# Tuning a helical minibinder against a STAS domain protein

Our starting design is a three-helix minibinder of 73 residues, and it cannot be placed with any certainty on its target, a STAS domain-containing protein from Betaproteobacteria.

Target: MTSLPASLTLRDAQAVLESLRQSLAADGGEVWRIDASPVTQLDTSALAVLLECSRIAGAAKRKLEIVNAPARMSDLAHLYGVDALLGVEAAEFKPAANVGESKPAEIPTVPILR

Starting design: SDEALNEIEEHLEILIKKSKDKKLKKSGKKSLRKFKRKRKKGKLTREDIIKALMMFAQLFLVNRAYELMEKNN

Modelled complex:
């Protein structure tokens, strides 16, 4: 599991992205986990870095998981409409009402039996 | 918030200034001008903010690509 630095702002973003890319490439697991708990300073560039990590994971057919996102990160992602994409939704957006699993409303049909 | 909007404009300006891709630089300048105009008129929408993030990400990634090419030389 790779941790974000305390500062993820425009000044730091290029170096952080390169460091993350190298660490995630070396991970070897199907789920690339990034711990966001250390982040205390961030701006819009944090979202750009995480979006690129998501693209890299998808290109490698892996999942990117961002864990322990501080509230400010979730708030920014929500403002920009990418909180669900990045998996950093605040608890009030994690929806029981949204039928979190995409298929439960149609339980009688298991459309894909393997 | 007004602080977030100032940040968007400032960072787009920096990335546009650093851009070595003429086509993207031109597109970025146009997008920033439109964003500033809508903001001044109080007409920014959520869609406009999403578009600004997409422009930011595109500029950021392309600038990174140019820097990596320079490193490899």
């Amino acid at each position: 599991m790779t941790s974000l630095p305390a500062s993820l702002t425009l000044r730091d973003a290029q170096a952080v992205l390169e460091s993350l890319r190298q660490s995630l490439a070396a991970d070897g697991g199907e789920v690339w986990r990034i711990d966001a708990s250390p982040v205390t300073q961030l701006d819009t560039s944090a979202l750009a870095v995480l979006l690129e990590c998501s693209r890299i994971a998808g290109a490698a057919k892996r999942k990117l998981e961002i864990v322990n996102a501080p509230a400010r990160m979730s708030d920014l992602a929500h403002l920009y409409g990418v909180d669900a994409l990045l998996g950093v939704e605040a608890a009030e957006f994690k929806p029981a009402a949204n039928v979190g699993e995409s298929k439960p409303a149609e339980i009688p049909t298991v459309p894909i039996l393997r | 918030s007004d602080e977030a909007l100032n940040e968007i404009e400032e960072h787009l300006e920096i990335l546009i200034k650093k851009s070595k891709d003429k086509k993207l630089k031109k597109s970025g300048k146009k997008s920033l001008r439109k964003f500033k105009r809508k903001r001044k008129k109080g007409k920014l929408t959520r869609e406009d903010i999403i578009k600004a993030l997409m422009m930011f990400a595109q500029l950021f990634l392309v600038n990174r690509a140019y820097e990596l090419m320079e490193k490899n030389n």

Every structure and binding verdict here comes from computation, not experiment. Each mutant is built on the current lead, the best binder so far, and compared with it. Mutated positions always belong to the binder.

## I to F at position 14

Problem: I14, in helix 1, has no established partners. Would I expect to regret ordering the phenylalanine mutant?

Solution: Probably; predicted binding gets worse. Neither version docks reliably, so contacts cannot tell us why.

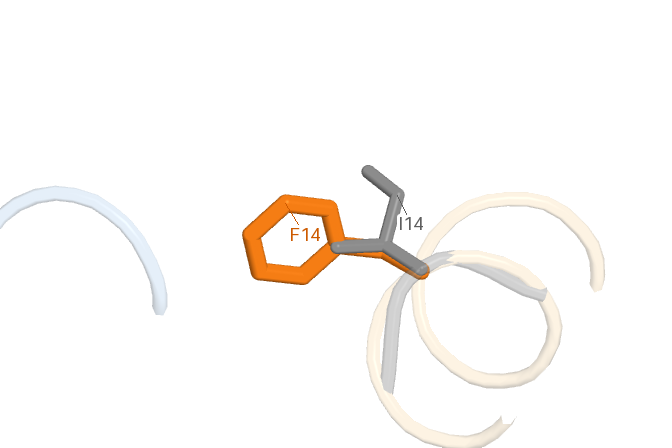
I to F at position 14, old side chain gray and new orange; target residues, blue in close-ups, are too distant to appear here. Each close-up shows one of several predicted models, with close polar atoms joined by dashes; only those that persist from model to model count as bonds in the text.

## R to K at position 64

Problem: R64, in helix 3, also lacks known partners. What happens to predicted binding with lysine?

Solution: It likely goes down. The charge is preserved, but the placement stays too uncertain to interpret.

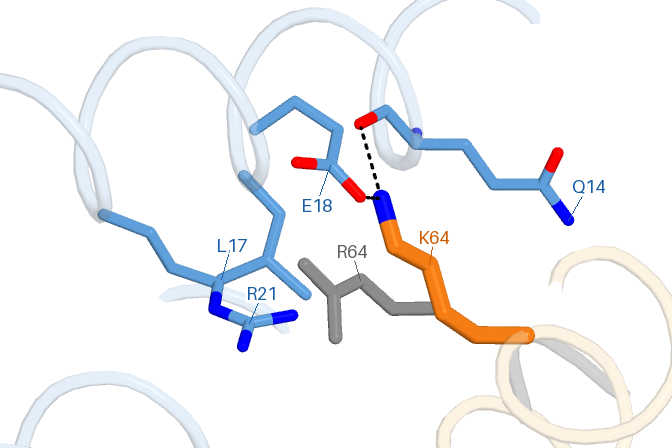
R to K at position 64, with target Q14, L17, E18 and R21.

## L to H at position 53

Problem: L53 lies in helix 3, its contacts unknown. What is the expected affinity change with histidine?

Solution: A decrease. Docking remains unresolved, though a polar ring may be a poor substitute for a greasy side chain.

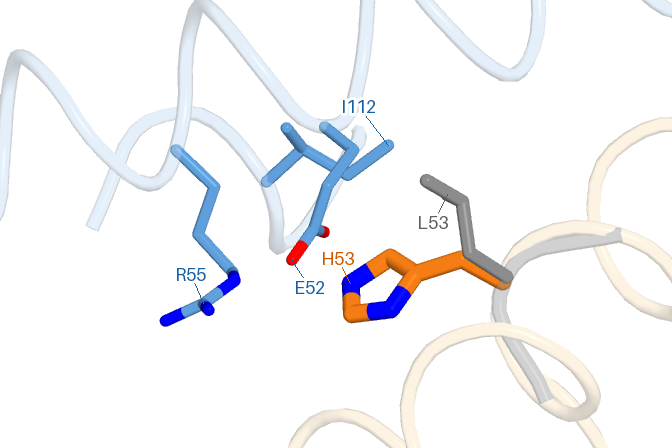
L to H at position 53, with target E52, R55 and I112.

## F to W at position 60

Problem: We cannot say what F60, in helix 3, touches. Is the tryptophan mutant a stronger binder?

Solution: No, it is predicted to be weaker. The larger ring brings no dependable pose to explain the loss.

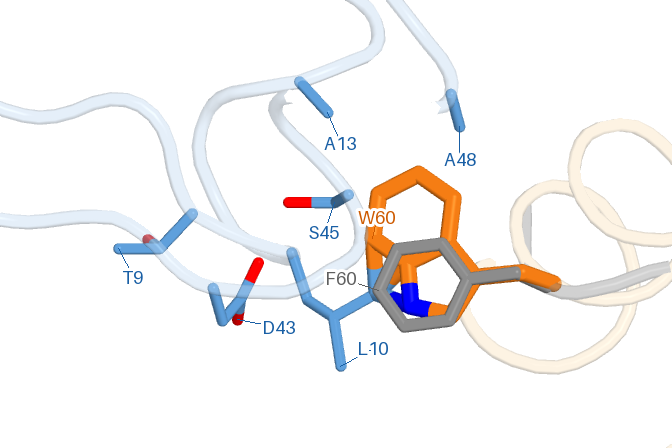
F to W at position 60, with target residues including L10, A13 and S45.

## R to L at position 46

Problem: R46 sits early in helix 3, with no assigned partner. Does leucine improve binding?

Solution: No, the prediction is a regression. A positive charge is lost, but without a settled pose its role is unclear.

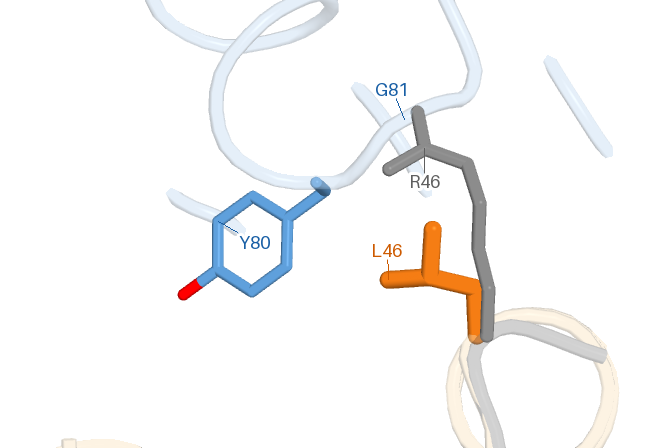
R to L at position 46, with target Y80 and G81.

## I to E at position 49

Problem: The contacts of I49, in helix 3, are equally uncertain. Would I regret ordering glutamate here?

Solution: Probably; modelled binding worsens. Placement is still doubtful, and a charge may be unwelcome at this hydrophobic position. The starting design remains the current lead.

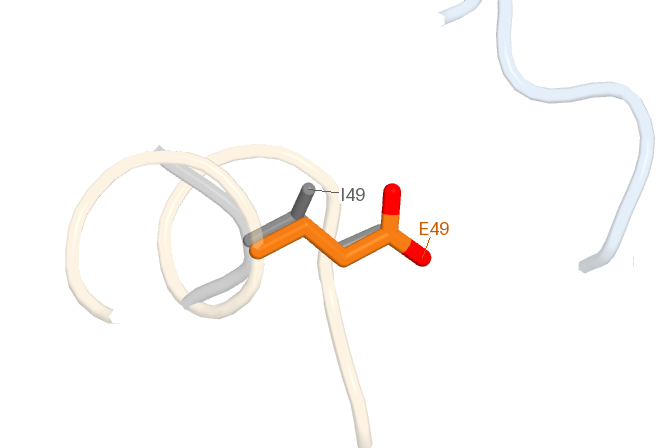
I to E at position 49, with no target residue near enough to show.

## L to K at position 61

Problem: L61, in helix 3, has no established partners. What happens to predicted binding with lysine?

Solution: It goes up sharply, and this mutant becomes the current lead. The binder now has a definite pose, with K61 lying against target R21 and E52 and forming a salt bridge to E52. That pairing, impossible for leucine, plausibly anchors the helix despite the nearby positive charge of target R55.

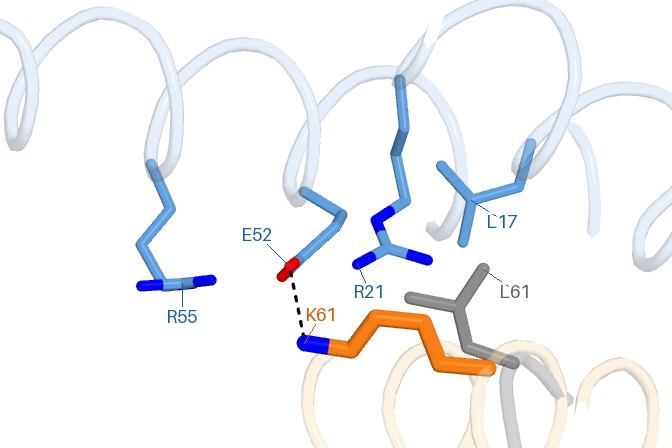
L to K at position 61, with target L17, R21, E52 and R55.

## G to W at position 42

Problem: G42, in a loop, just grazes target R114. What is the expected affinity change with tryptophan?

Solution: A large decrease. W42 finds no lasting partner on the target. Glycine allows backbone angles that other residues resist, so the loop may need it to turn.

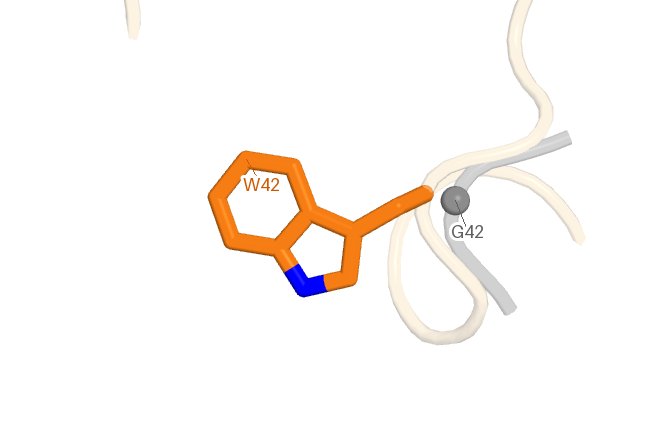
G to W at position 42, with no target residue in range.

## G to P at position 42

Problem: Proline now replaces G42 and its glancing contact with target R114. Is this mutant a stronger binder?

Solution: No, it is predicted to be far weaker, and it no longer docks reliably. Proline's constrained backbone fits the idea that this turn needs glycine's freedom.

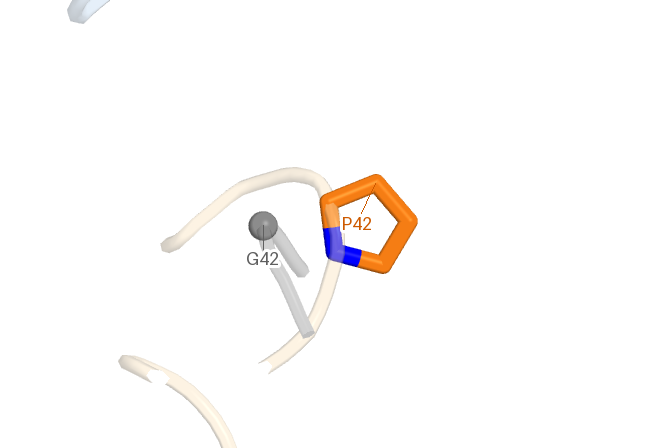
G to P at position 42, with no target residue close enough to draw.

## A to L at position 4

Problem: A4, in helix 1, rests against target L79 and Y80. Does leucine improve binding?

Solution: No; predicted binding is neither better nor worse, so alanine stays. L4 keeps both partners and adds target L76. There seems to be room here, but little reward for filling it.

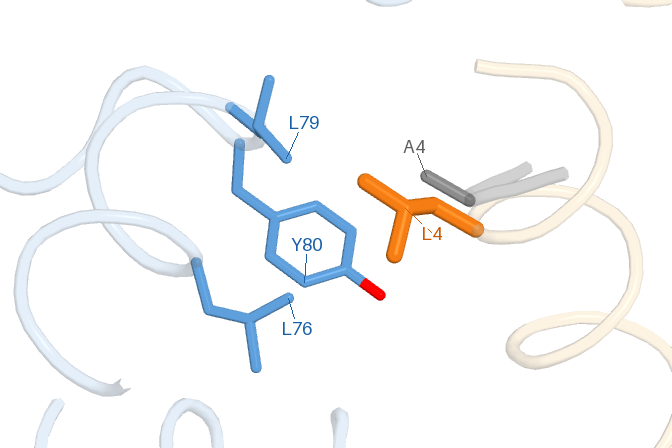
A to L at position 4, with target L76, L79 and Y80.

## I to V at position 8

Problem: I8, in helix 1, leans on target Y80. Would I regret ordering the valine mutant?

Solution: Probably; computed binding gets much worse. V8 still reaches Y80, but it is one carbon smaller, and the fit may be looser even with the same partner.

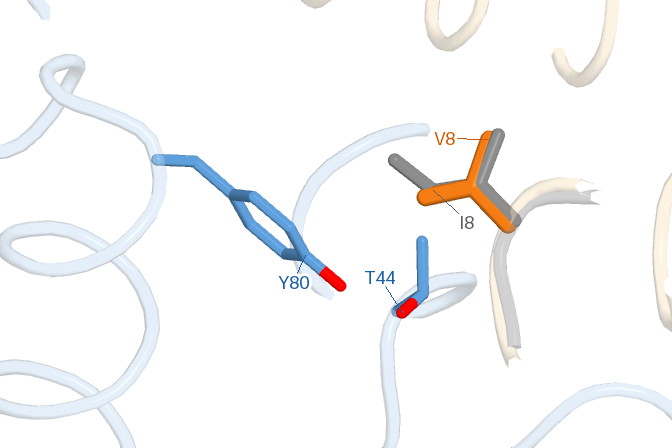
I to V at position 8, with target T44 and Y80.

## I to R at position 8

Problem: Take I8 again, beside target Y80. What happens to predicted binding with arginine?

Solution: It likely falls steeply, and the pose becomes uncertain. Together with valine, this suggests a snug hydrophobic site that tolerates neither shrinkage nor a long, charged side chain.

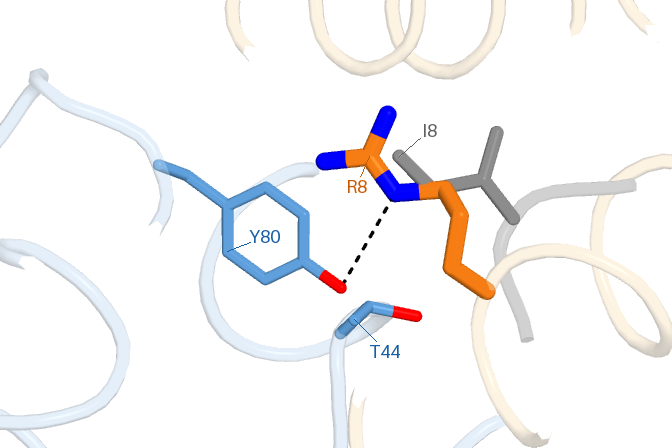
I to R at position 8, with target T44 and Y80.

## F to I at position 56

Problem: F56, in helix 3, contacts target T44 and A48. What is the expected affinity change with isoleucine?

Solution: An increase, and this mutant becomes the current lead. I56 touches only A48. Elsewhere, binder H11 gains a hydrogen bond to target S45 and binder M54 meets target L51 and R55, while binder F60 leaves target V49. Removing the bulky ring may let neighboring side chains settle more favorably.

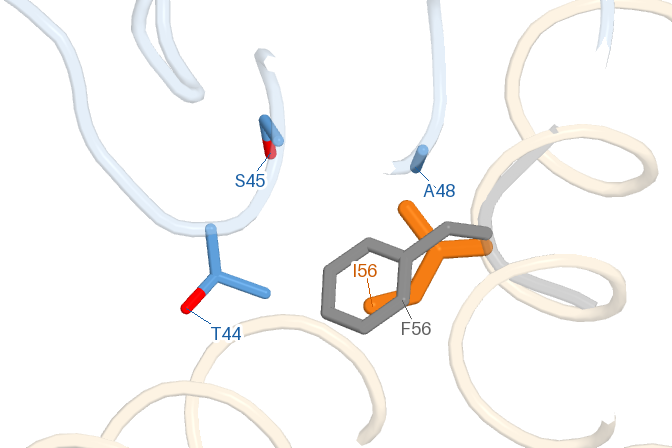
F to I at position 56, with target T44, S45 and A48.

## R to K at position 64, in the docked binder

Problem: In the current lead, R64 lies along target Q14 and E18. Is the lysine mutant a stronger binder in this setting?

Solution: No, it is again predicted to be weaker. K64 only brushes E18. Binder F60 regains target V49, but binder L53 and K61 lose their packing against target A48 and E52, respectively. Arginine's broad, flat tip may supply contact that charge alone cannot.

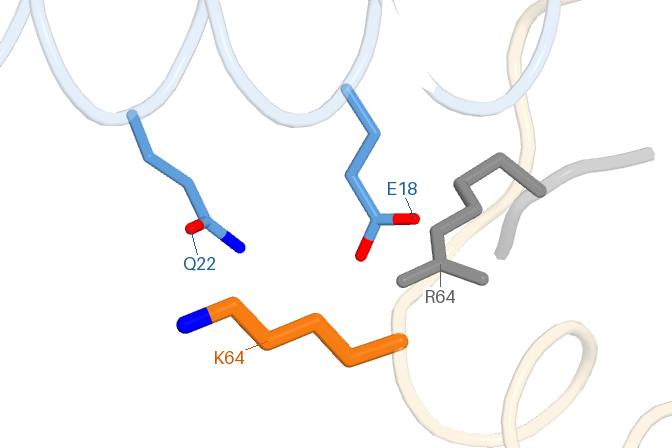
R to K at position 64, with target E18 and Q22.

## N to D at position 63

Problem: N63, in helix 3, makes faint contact with target Q14. Does aspartate improve binding?

Solution: No, we see a large predicted regression. D63 holds no consistent target contact. Binder F60 gains a backbone hydrogen bond to target Q14 but leaves target L10, while binder L53 and K61 part from target A48 and R21, respectively. The new negative charge may shift how the whole helix sits.

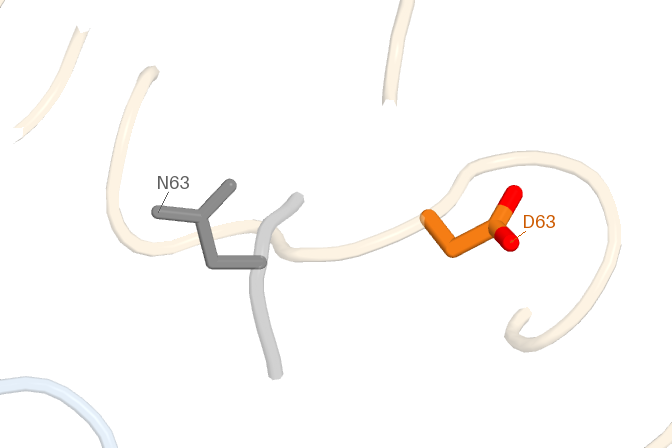
N to D at position 63, with no target residue near enough to appear.

## R to H at position 39

Problem: R39, in helix 2, has no persistent contact with the target. Would I regret ordering histidine here?

Solution: No, it improves predicted binding, and the mutation joins the current lead. H39 does not engage the target either, so the contacts leave this gain unexplained.

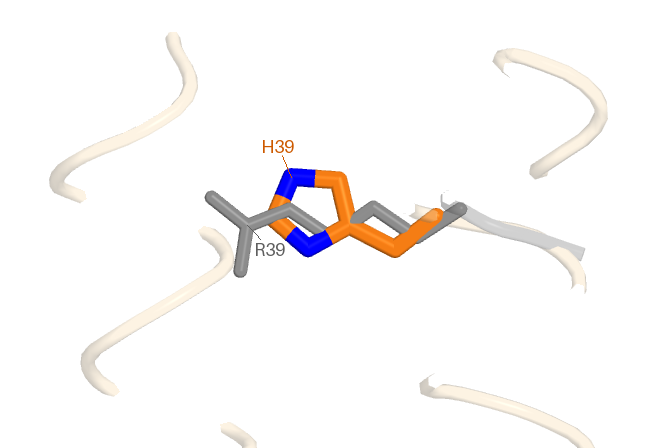
R to H at position 39, with no target residue in range.

## K to R at position 61

Problem: K61 touches target R21 and forms a salt bridge with target E52. What happens to predicted binding with arginine?

Solution: It likely stays put, so we keep lysine. R61 retains the bridge and remains near target R55, but loses R21, and binder M54 slips off E52. Either positive side chain seems able to provide the pairing that matters.

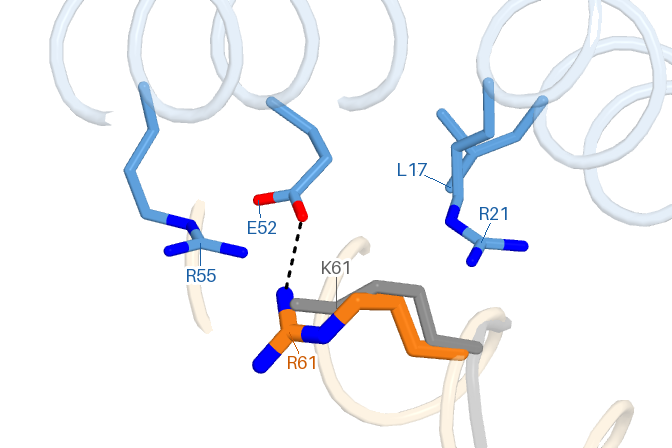
K to R at position 61, with target L17, R21, E52 and R55.

## A to Y at position 57

Problem: A57, in helix 3, sits against target E52. What is the expected affinity change with tyrosine?

Solution: A large decrease, and the binder loses its well-defined placement. Tyrosine probably cannot fit where the two proteins approach so closely, next to the salt bridge.

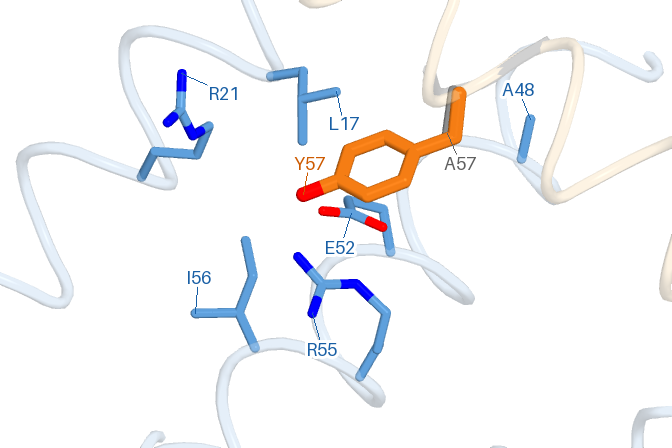
A to Y at position 57, with target residues including A48, E52 and R55.

## What this target wants from a binder

The best design carries L to K at position 61, F to I at position 56 and R to H at position 39. It is predicted to bind far better than the start, through a confidently modelled interface.

Final design: SDEALNEIEEHLEILIKKSKDKKLKKSGKKSLRKFKRKHKKGKLTREDIIKALMMIAQLFKVNRAYELMEKNN

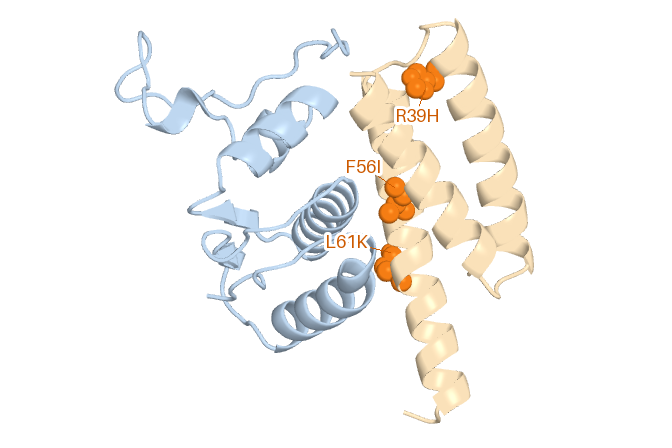
The final complex, with the target pale blue, the binder pale orange and the mutated side chains as orange spheres.

Binder helices 1 and 3 carry the interface. The predictions favor a positive side chain at position 61, lysine or arginine, to pair with target E52. Nearby, they prefer a small alanine at 57, isoleucine over phenylalanine at 56, and arginine over lysine at 64, against target Q14 and E18.

They also favor keeping the hydrophobic side chains. Binder A4, I8, I49 and L53 gather around target Y80, with I8 especially sensitive, while binder I14, L15 and F60 cover target L10. Hydrogen bonds link binder E7, H11 and R46 to target T44, S45 and the G81 backbone, respectively. Positions 14, 46, 49, 53 and 60 are mutated only before a clear pose exists, so their preferences are more tentative, and 7, 11 and 15 are untested.

Away from the main interface, the predictions favor glycine at 42 and, for unclear reasons, histidine at 39. They argue against shrinking or charging position 8, adding bulk at 57, placing an acid at 49 or 63, and restricting the loop at 42.